The target is a glycosyltransferase family 2 protein from Phascolarctobacterium, possibly a single domain of it, and the binder is a nanobody. All structures and binding outcomes here are computational estimates, and none has been measured.

Target sequence: MNKEPLINIIVPVYNTEKYIRKCLDSIVNQTYRNLEIILVDDGSTDSSGDICDEYAHKDARIKVIHKENGGVSSARNAALDLCTPGGGTSLPLLTVMIG

Starting nanobody: QVQLQESGGGLVQAGGSLRVSCAASGRTDYINAMAWFRQAPGKEREFLAAMYEYGFPLYGDSVRGRFTISRDYAKNSVDLQLDGLRPEDTAVYYCAAAALDIEDYDIDIEFYWGQGTQVTVSS

Co-folded model of the target and the binder:
Amino acid sequence: MNKEPLINIIVPVYNTEKYIRKCLDSIVNQTYRNLEIILVDDGSTDSSGDICDEYAHKDARIKVIHKENGGVSSARNAALDLCTPGGGTSLPLLTVMIG
Amino acid sequence: QVQLQESGGGLVQAGGSLRVSCAASGRTDYINAMAWFRQAPGKEREFLAAMYEYGFPLYGDSVRGRFTISRDYAKNSVDLQLDGLRPEDTAVYYCAAAALDIEDYDIDIEFYWGQGTQVTVSS
Repeated sequence: MNKEPLINIIVPVYNTEKYIRKCLDSIVNQTYRNLEIILVDDGSTDSSGDICDEYAHKDARIKVIHKENGGVSSARNAALDLCTPGGGTSLPLLTVMIG
Repeated sequence: QVQLQESGGGLVQAGGSLRVSCAASGRTDYINAMAWFRQAPGKEREFLAAMYEYGFPLYGDSVRGRFTISRDYAKNSVDLQLDGLRPEDTAVYYCAAAALDIEDYDIDIEFYWGQGTQVTVSS
């Protein structure tokens, strides 16, 4: 149903290479389809960041920010700067904590 | 499941104020965010404001400065104060909630709508 509002999902990512694929697979397969998914690689030193980039290549709803480690609030703020203004309505932000 | 109940809508003269409230019940411990939308006749549903679990508000551009979202911990509700109302604010106002259930890094996101409350602003 294309009447549903666009929902922004923010996923702070830090050193979660073992779990990030399962998490992202579950998000991209949600029954609610109208999503903008913003992955914020918060200075990961493992392959988490590369996995984020891989998923963004496969799903156009996914955008990736790579930044220096600053914690969840910093990651959320960076994602807010990336949210698409006027690409529909401004929408509730959902922060998914992994780990 | 989560159930949302809006209240506080009604008829008000231009320039007036109303406060709409949204109470959540059911499995509310998984609610990650609550939001207000509205839909005027013949228009798409429009985002107004959202409140995170951590109390950080966001506002849509069309209502910045006129509407205020707040959390009422005593009533377990999320309220929207509507000030400076104009006839073009006439709409059904909908509460929404996003619930987040994480089990073994498998994420389930549910989005819930209330039934809506009518706000009518007369000239």

The site spans a target helix bearing K22, C23, S26 and I27, hydrophobic strand residues including I7, I9, L94 and V96, and nearby loops. Numbering runs sequentially along each chain, without an antibody scheme. The starting design is the current lead until a variant beats it.

Round 1 is P57→A + L100→G + D106→G + F111→L. Binder CDR2 residue P57 has no steady contact. In CDR3, L100 rests on target L94 and V96, D106 grazes K22 and S26, and F111 meets I7 and Y32. Once these mutations are introduced, predicted binding becomes far weaker. No reliable pose emerges, perhaps because two glycines loosen CDR3.

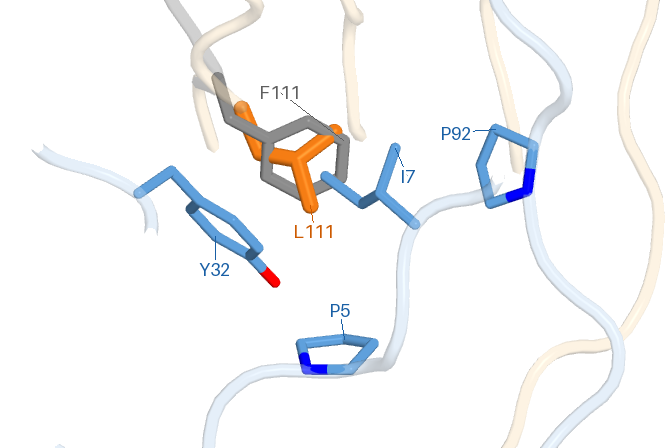
F111→L laid onto the earlier pose near target P5, I7 and Y32, with the old side chain gray, the new one orange and target residues blue. Only one of the repeated predictions is pictured each time, with dashes for its possible hydrogen bonds; the text goes by what most predictions agree on, which may be fewer bonds.

Round 2 is Y52→R + Y105→N + I107→R + F111→L. Binder Y52 (CDR2) touches target L93. In CDR3, Y105 lies against target Y19 and pairs backbones with C23, while I107 contacts C23, I27 and V96 and hydrogen-bonds through its backbone to S26 and Q30. With these changes, the complex is predicted to be less stable. The pose shifts, and binder R107 takes over the contacts of position 105. Arginine probably suits the hydrophobic patch poorly.

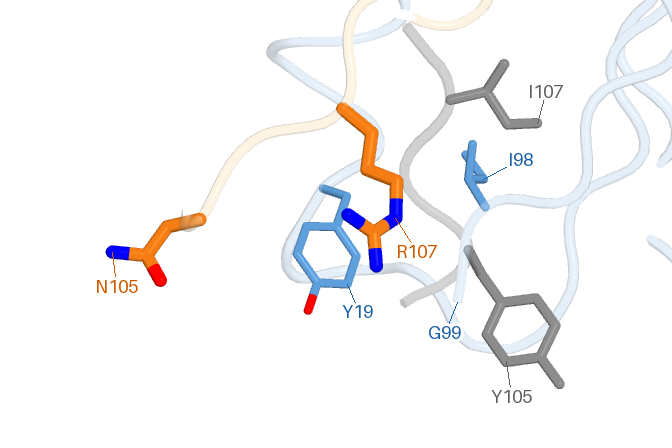
I107→R and Y105→N near target Y19 and I98, with the old binder laid onto the new pose.

Round 3 is L100→M + Y105→I, replacing the binder's contacts with target L94 and V96, and with Y19 and C23. The variant is a worse predicted binder than the current lead. Binder I105 still reaches target Y19, but the C23 backbone bond goes, as does the salt bridge from binder D104 to target K22. A β-branched residue may fit this stretch poorly.

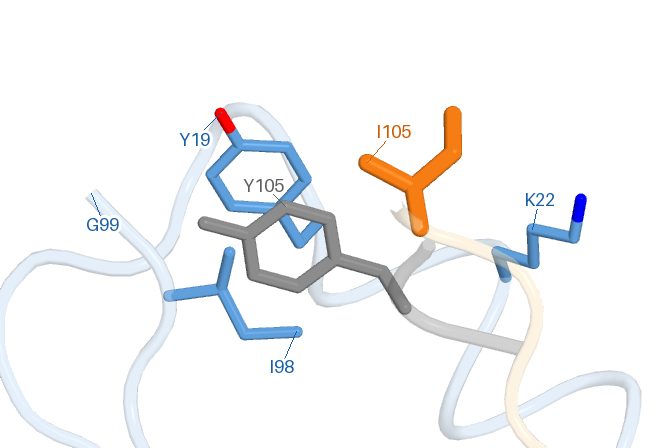
Y105→I near target Y19, K22 and I98.

Round 4 brings L58→E + L100→A. Binder L58 (CDR2) only brushes target L80, while L100 covers L94 and V96. The pair leaves predicted binding about unchanged and is not kept. Binder A100 loses steady contact, but I102 moves onto target V96 and E58 hydrogen-bonds to the target G86 backbone, which may compensate.

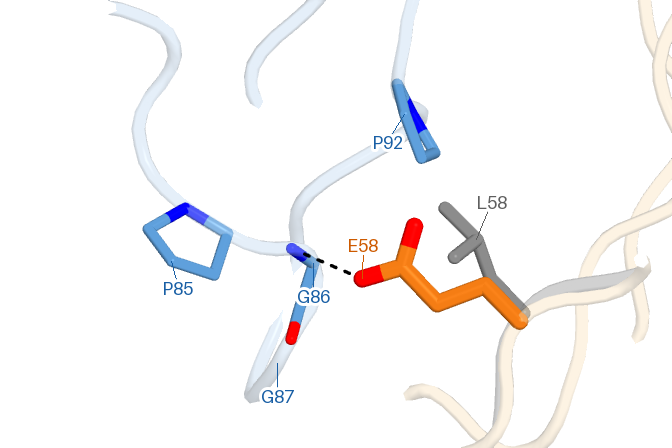
L58→E near target G86 and P92, with the old binder laid onto the new pose.

Round 5 is A50→Y + Y52→G + D104→K + I107→Y. Binder A50 (CDR2) has no steady contact, Y52 touches target L93, D104 pairs with K22, and I107 sits among C23, I27 and V96. The predicted hold is far looser. No dependable pose remains. Lysine facing target K22 and a bulky ring at binder 107 are both plausible causes.

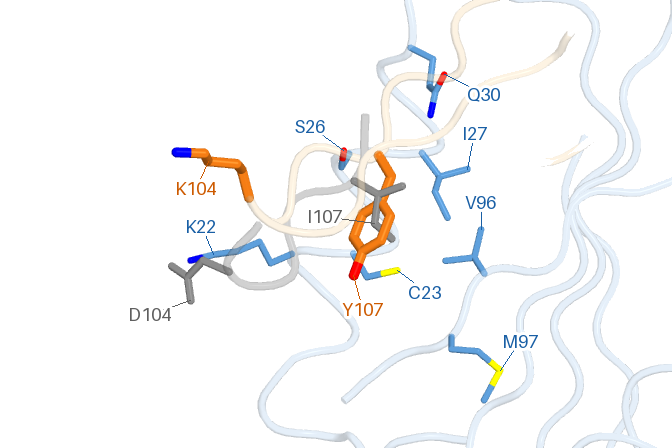
I107→Y and D104→K near target K22, C23, I27 and V96.

Round 6 is N32→D + L58→P + D106→F + I107→M. Binder N32 (CDR1) contacts target L94, L58 and D106 make glancing contacts, and I107 occupies its hydrophobic patch. The modelled binder is about as sticky as before, so the current lead stays. Binder M107 keeps both backbone bonds and packs only against target I27. New contacts, from binder F106 to target K22 and S26 and from D32 to the L94 backbone, may offset this.

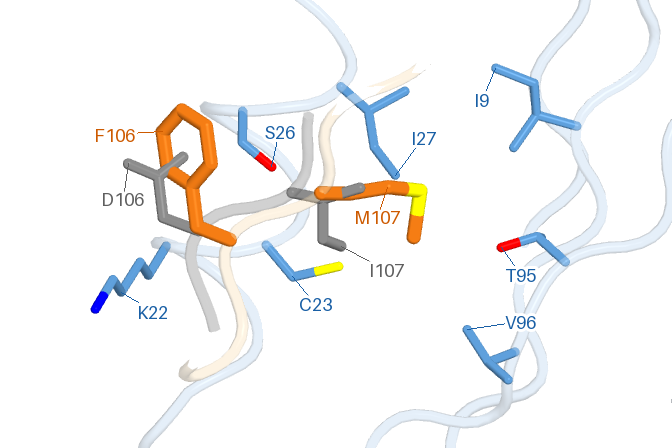
I107→M and D106→F near target K22, S26 and I27.

Round 7 is A98→V + F111→L, both in CDR3. Binder A98 touches target L94, and F111 meets I7 and Y32. With both in place, predicted binding becomes tighter, and this is now the current lead. Binder V98 stays on target L94, while L111 lies against P5 and Y32. Valine may fill space that the smaller leucine frees, though neither is tested alone.

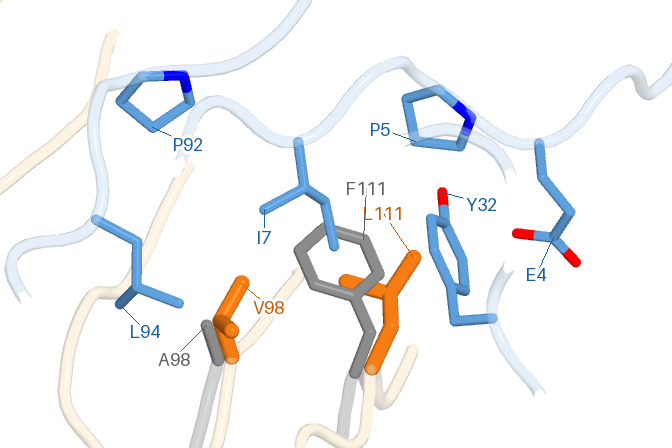
F111→L and A98→V near target P5, I7, Y32 and L94.

Round 8 is D108→F + L111→Y. Binder D108 skims target Q30, and L111 contacts P5 and Y32. Assuming the binder acquires both, the complex is expected to be much less stable. Binder F108 gains nothing, Y111 trades target P5 for L91, and I109 leaves target I9. Phenylalanine was tolerated at 111, so the added hydroxyl or the change at 108 may be responsible.

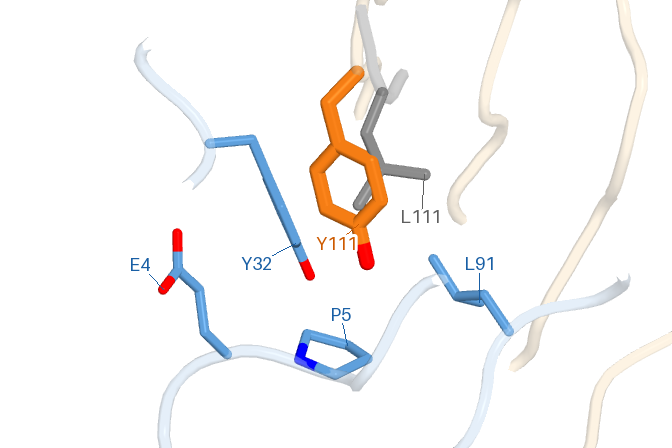
L111→Y near target P5, Y32 and L91.

Round 9 is D104→W + I109→T. Binder D104 pairs with target K22, and I109 (CDR3) contacts I9 and Q30. This variant is predicted to bind far worse than the current lead. It has no trustworthy pose, plausibly because it both removes a charge pair and puts a polar group on a hydrophobic surface.

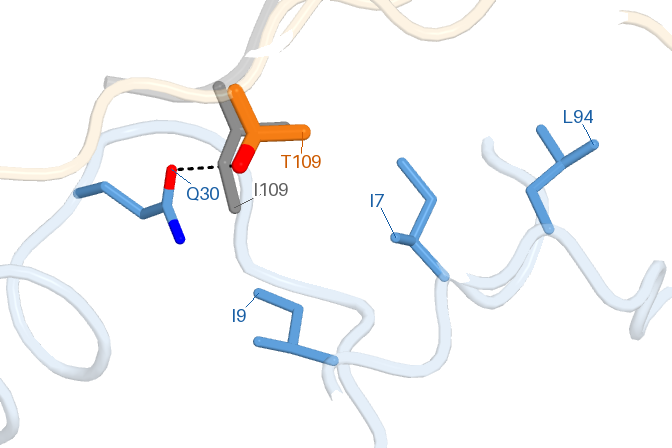
I109→T near target I7, I9 and Q30.

Round 10 takes up D106→T + I107→V. Binder D106 grazes target K22 and S26, and I107 contacts C23, I27 and V96. The pair helps predicted binding and joins the current lead. Binder T106 settles against target S26, while V107 retains I27, V96 and both backbone bonds. The compact pair may sit more comfortably along the helix.

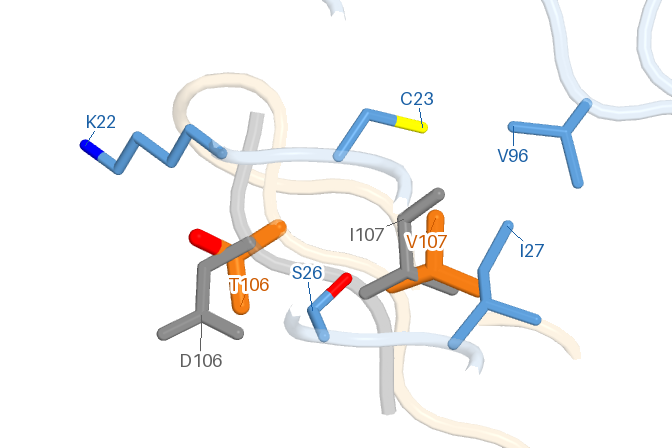
I107→V and D106→T near target S26, I27 and V96.

Round 11 is P57→A + Y105→W. Binder P57 has no steady contact, and Y105 now touches target Y19 and I98 while bonding to C23. The predicted hold is about the same, and neither mutation is kept. Binder W105 preserves these contacts and adds target T16 and G99, but binder V98 loses target I7, possibly cancelling the gain.

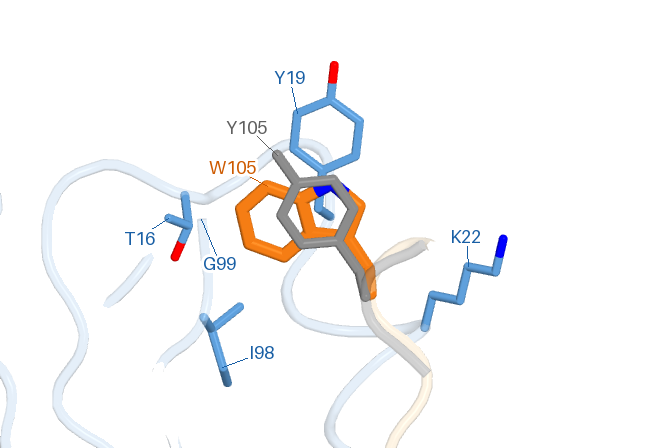
Y105→W near target T16, Y19 and I98.

Round 12 is Y54→I + L58→V + L100→P + Y105→G. Binder Y54 (CDR2) and L58 skim target R76 and L93 respectively, L100 touches V96, and Y105 engages Y19, I98 and C23. These render the modelled binder far less sticky. Binder G105 loses the ring packing and backbone bond, a likely cost, and P100 may also distort CDR3.

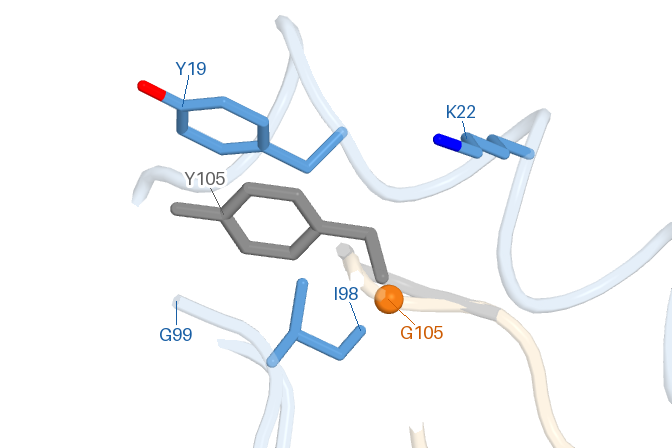
Y105→G near target Y19, K22 and I98.

Round 13 is N32→Q + L58→A + I102→L + Y105→W. Binder N32 touches target L94, L58 skims L93, I102 (CDR3) rests on V96, and Y105 engages Y19, I98 and C23. Once all are introduced, predicted binding becomes tighter, giving a new current lead. Binder Q32 reaches target V96 and the M97 backbone, W105 covers T16 and Y19, and A58 and L102 make little contact. Tryptophan brought no net gain in round 11, so glutamine's longer reach is a plausible but unisolated contributor.

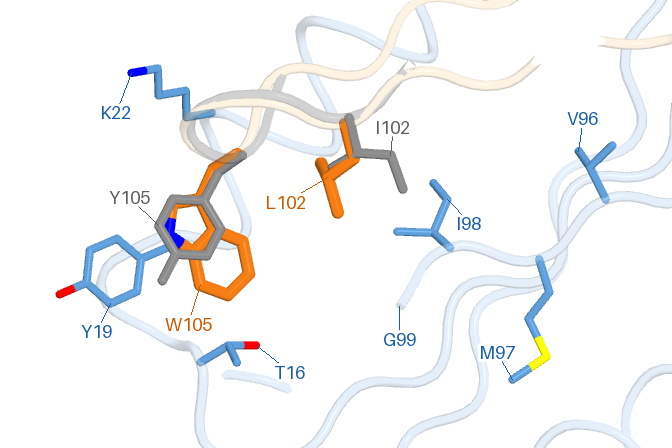
Y105→W and I102→L near target T16, Y19, V96 and I98.

Round 14 is Y54→Q + V107→T. Binder Y54 now lies against target R76, while V107 contacts I27 and I98 and bonds to S26 and Q30. With this pair, the complex is predicted to be much less stable. The pose shifts, binder Q54 hardly reaches target R76, and T107 keeps only the Q30 bond. Threonine resembles valine in shape, so its polarity is a suspect, alongside the lost ring at 54.

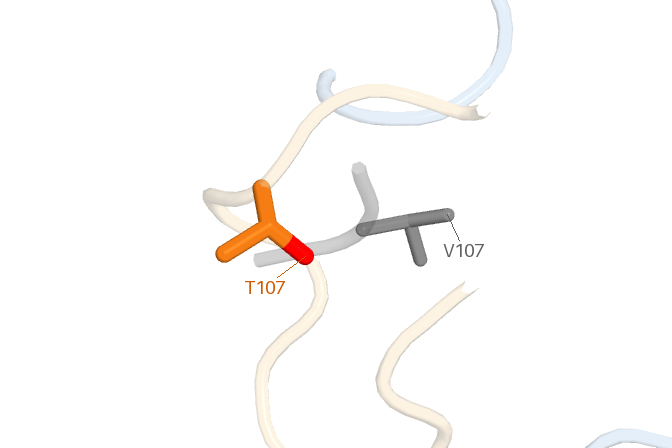
V107→T, with the old binder laid onto the new pose and no target residue close enough to draw.

Round 15 is A35→Y + V107→A. Binder A35 (CDR1) brushes target L94, and V107 covers I27 and I98. The variant is a worse predicted binder than the current lead. Binder A107 keeps its backbone bonds but loses its packing, and the pose shifts, separating binder Q32 from target V96 and M97. Alanine is probably too small, and the tyrosine may crowd the interface.

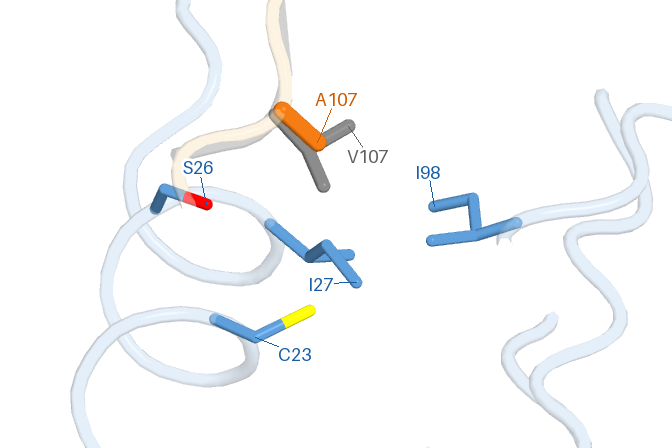
V107→A near target S26, I27 and I98.

Round 16 brings A33→T + I109→V. Binder A33 (CDR1) grazes target T95, and I109 contacts I9 and Q30. Predicted binding hardly changes, so the current lead stands. Binder T33 bonds to the target T95 backbone, while V109 moves onto I7 and keeps the Q30 bond, suggesting that a smaller hydrophobic residue is tolerated.

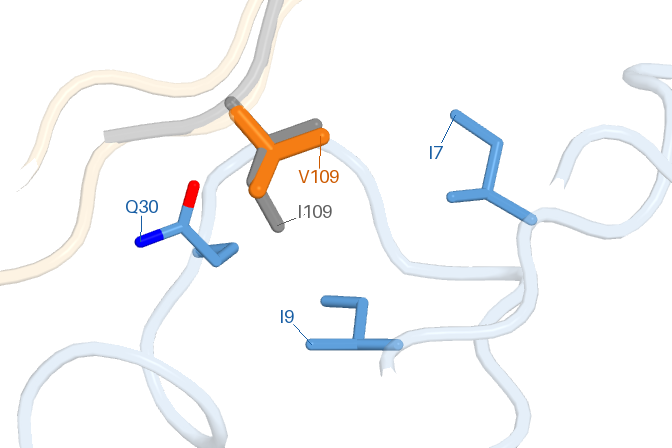
I109→V near target I7, I9 and Q30.

The best design comes from round 13 and carries N32→Q + L58→A + A98→V + I102→L + Y105→W + D106→T + I107→V + F111→L. It is predicted to bind far better than the start, with a confidently modelled interface.

Final nanobody: QVQLQESGGGLVQAGGSLRVSCAASGRTDYIQAMAWFRQAPGKEREFLAAMYEYGFPAYGDSVRGRFTISRDYAKNSVDLQLDGLRPEDTAVYYCAAVALDLEDWTVDIELYWGQGTQVTVSS

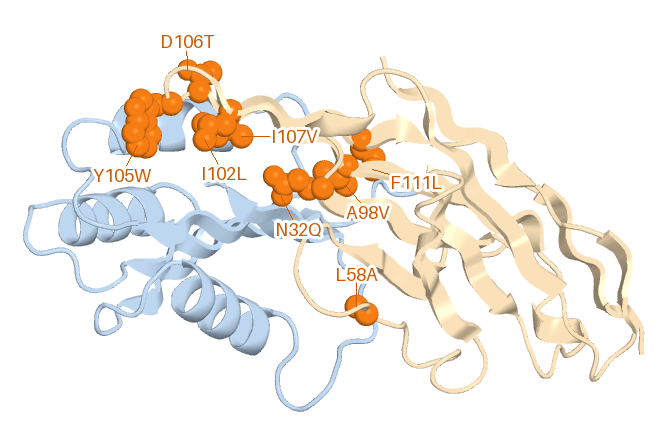
The whole final complex, with the target pale blue, the binder pale orange and side chains that differ from the start as orange spheres.

The predictions favor a CDR3 whose backbone bonds to target K22, C23, S26 and Q30. Along it, they favor aspartate at binder 104 facing target K22, tyrosine or tryptophan at 105 against Y19, and threonine at 106 on S26. Medium-sized hydrophobic side chains suit binder 107 on target I27, 109 near I7 and I9, and 111 against P5 and Y32. Binder V98, L100 and Q32 cover the target strand around V96, supported by Y52 near T95, Y54 on R76, and framework F37, F47 and W113 on the target's prolines.

Although mutations were always tested in groups, the predictions argue against replacing the acid at binder 104, removing the ring at 105, putting polar residues at 107 or 109, making 107 very small or aromatic, and introducing glycine or proline into CDR3.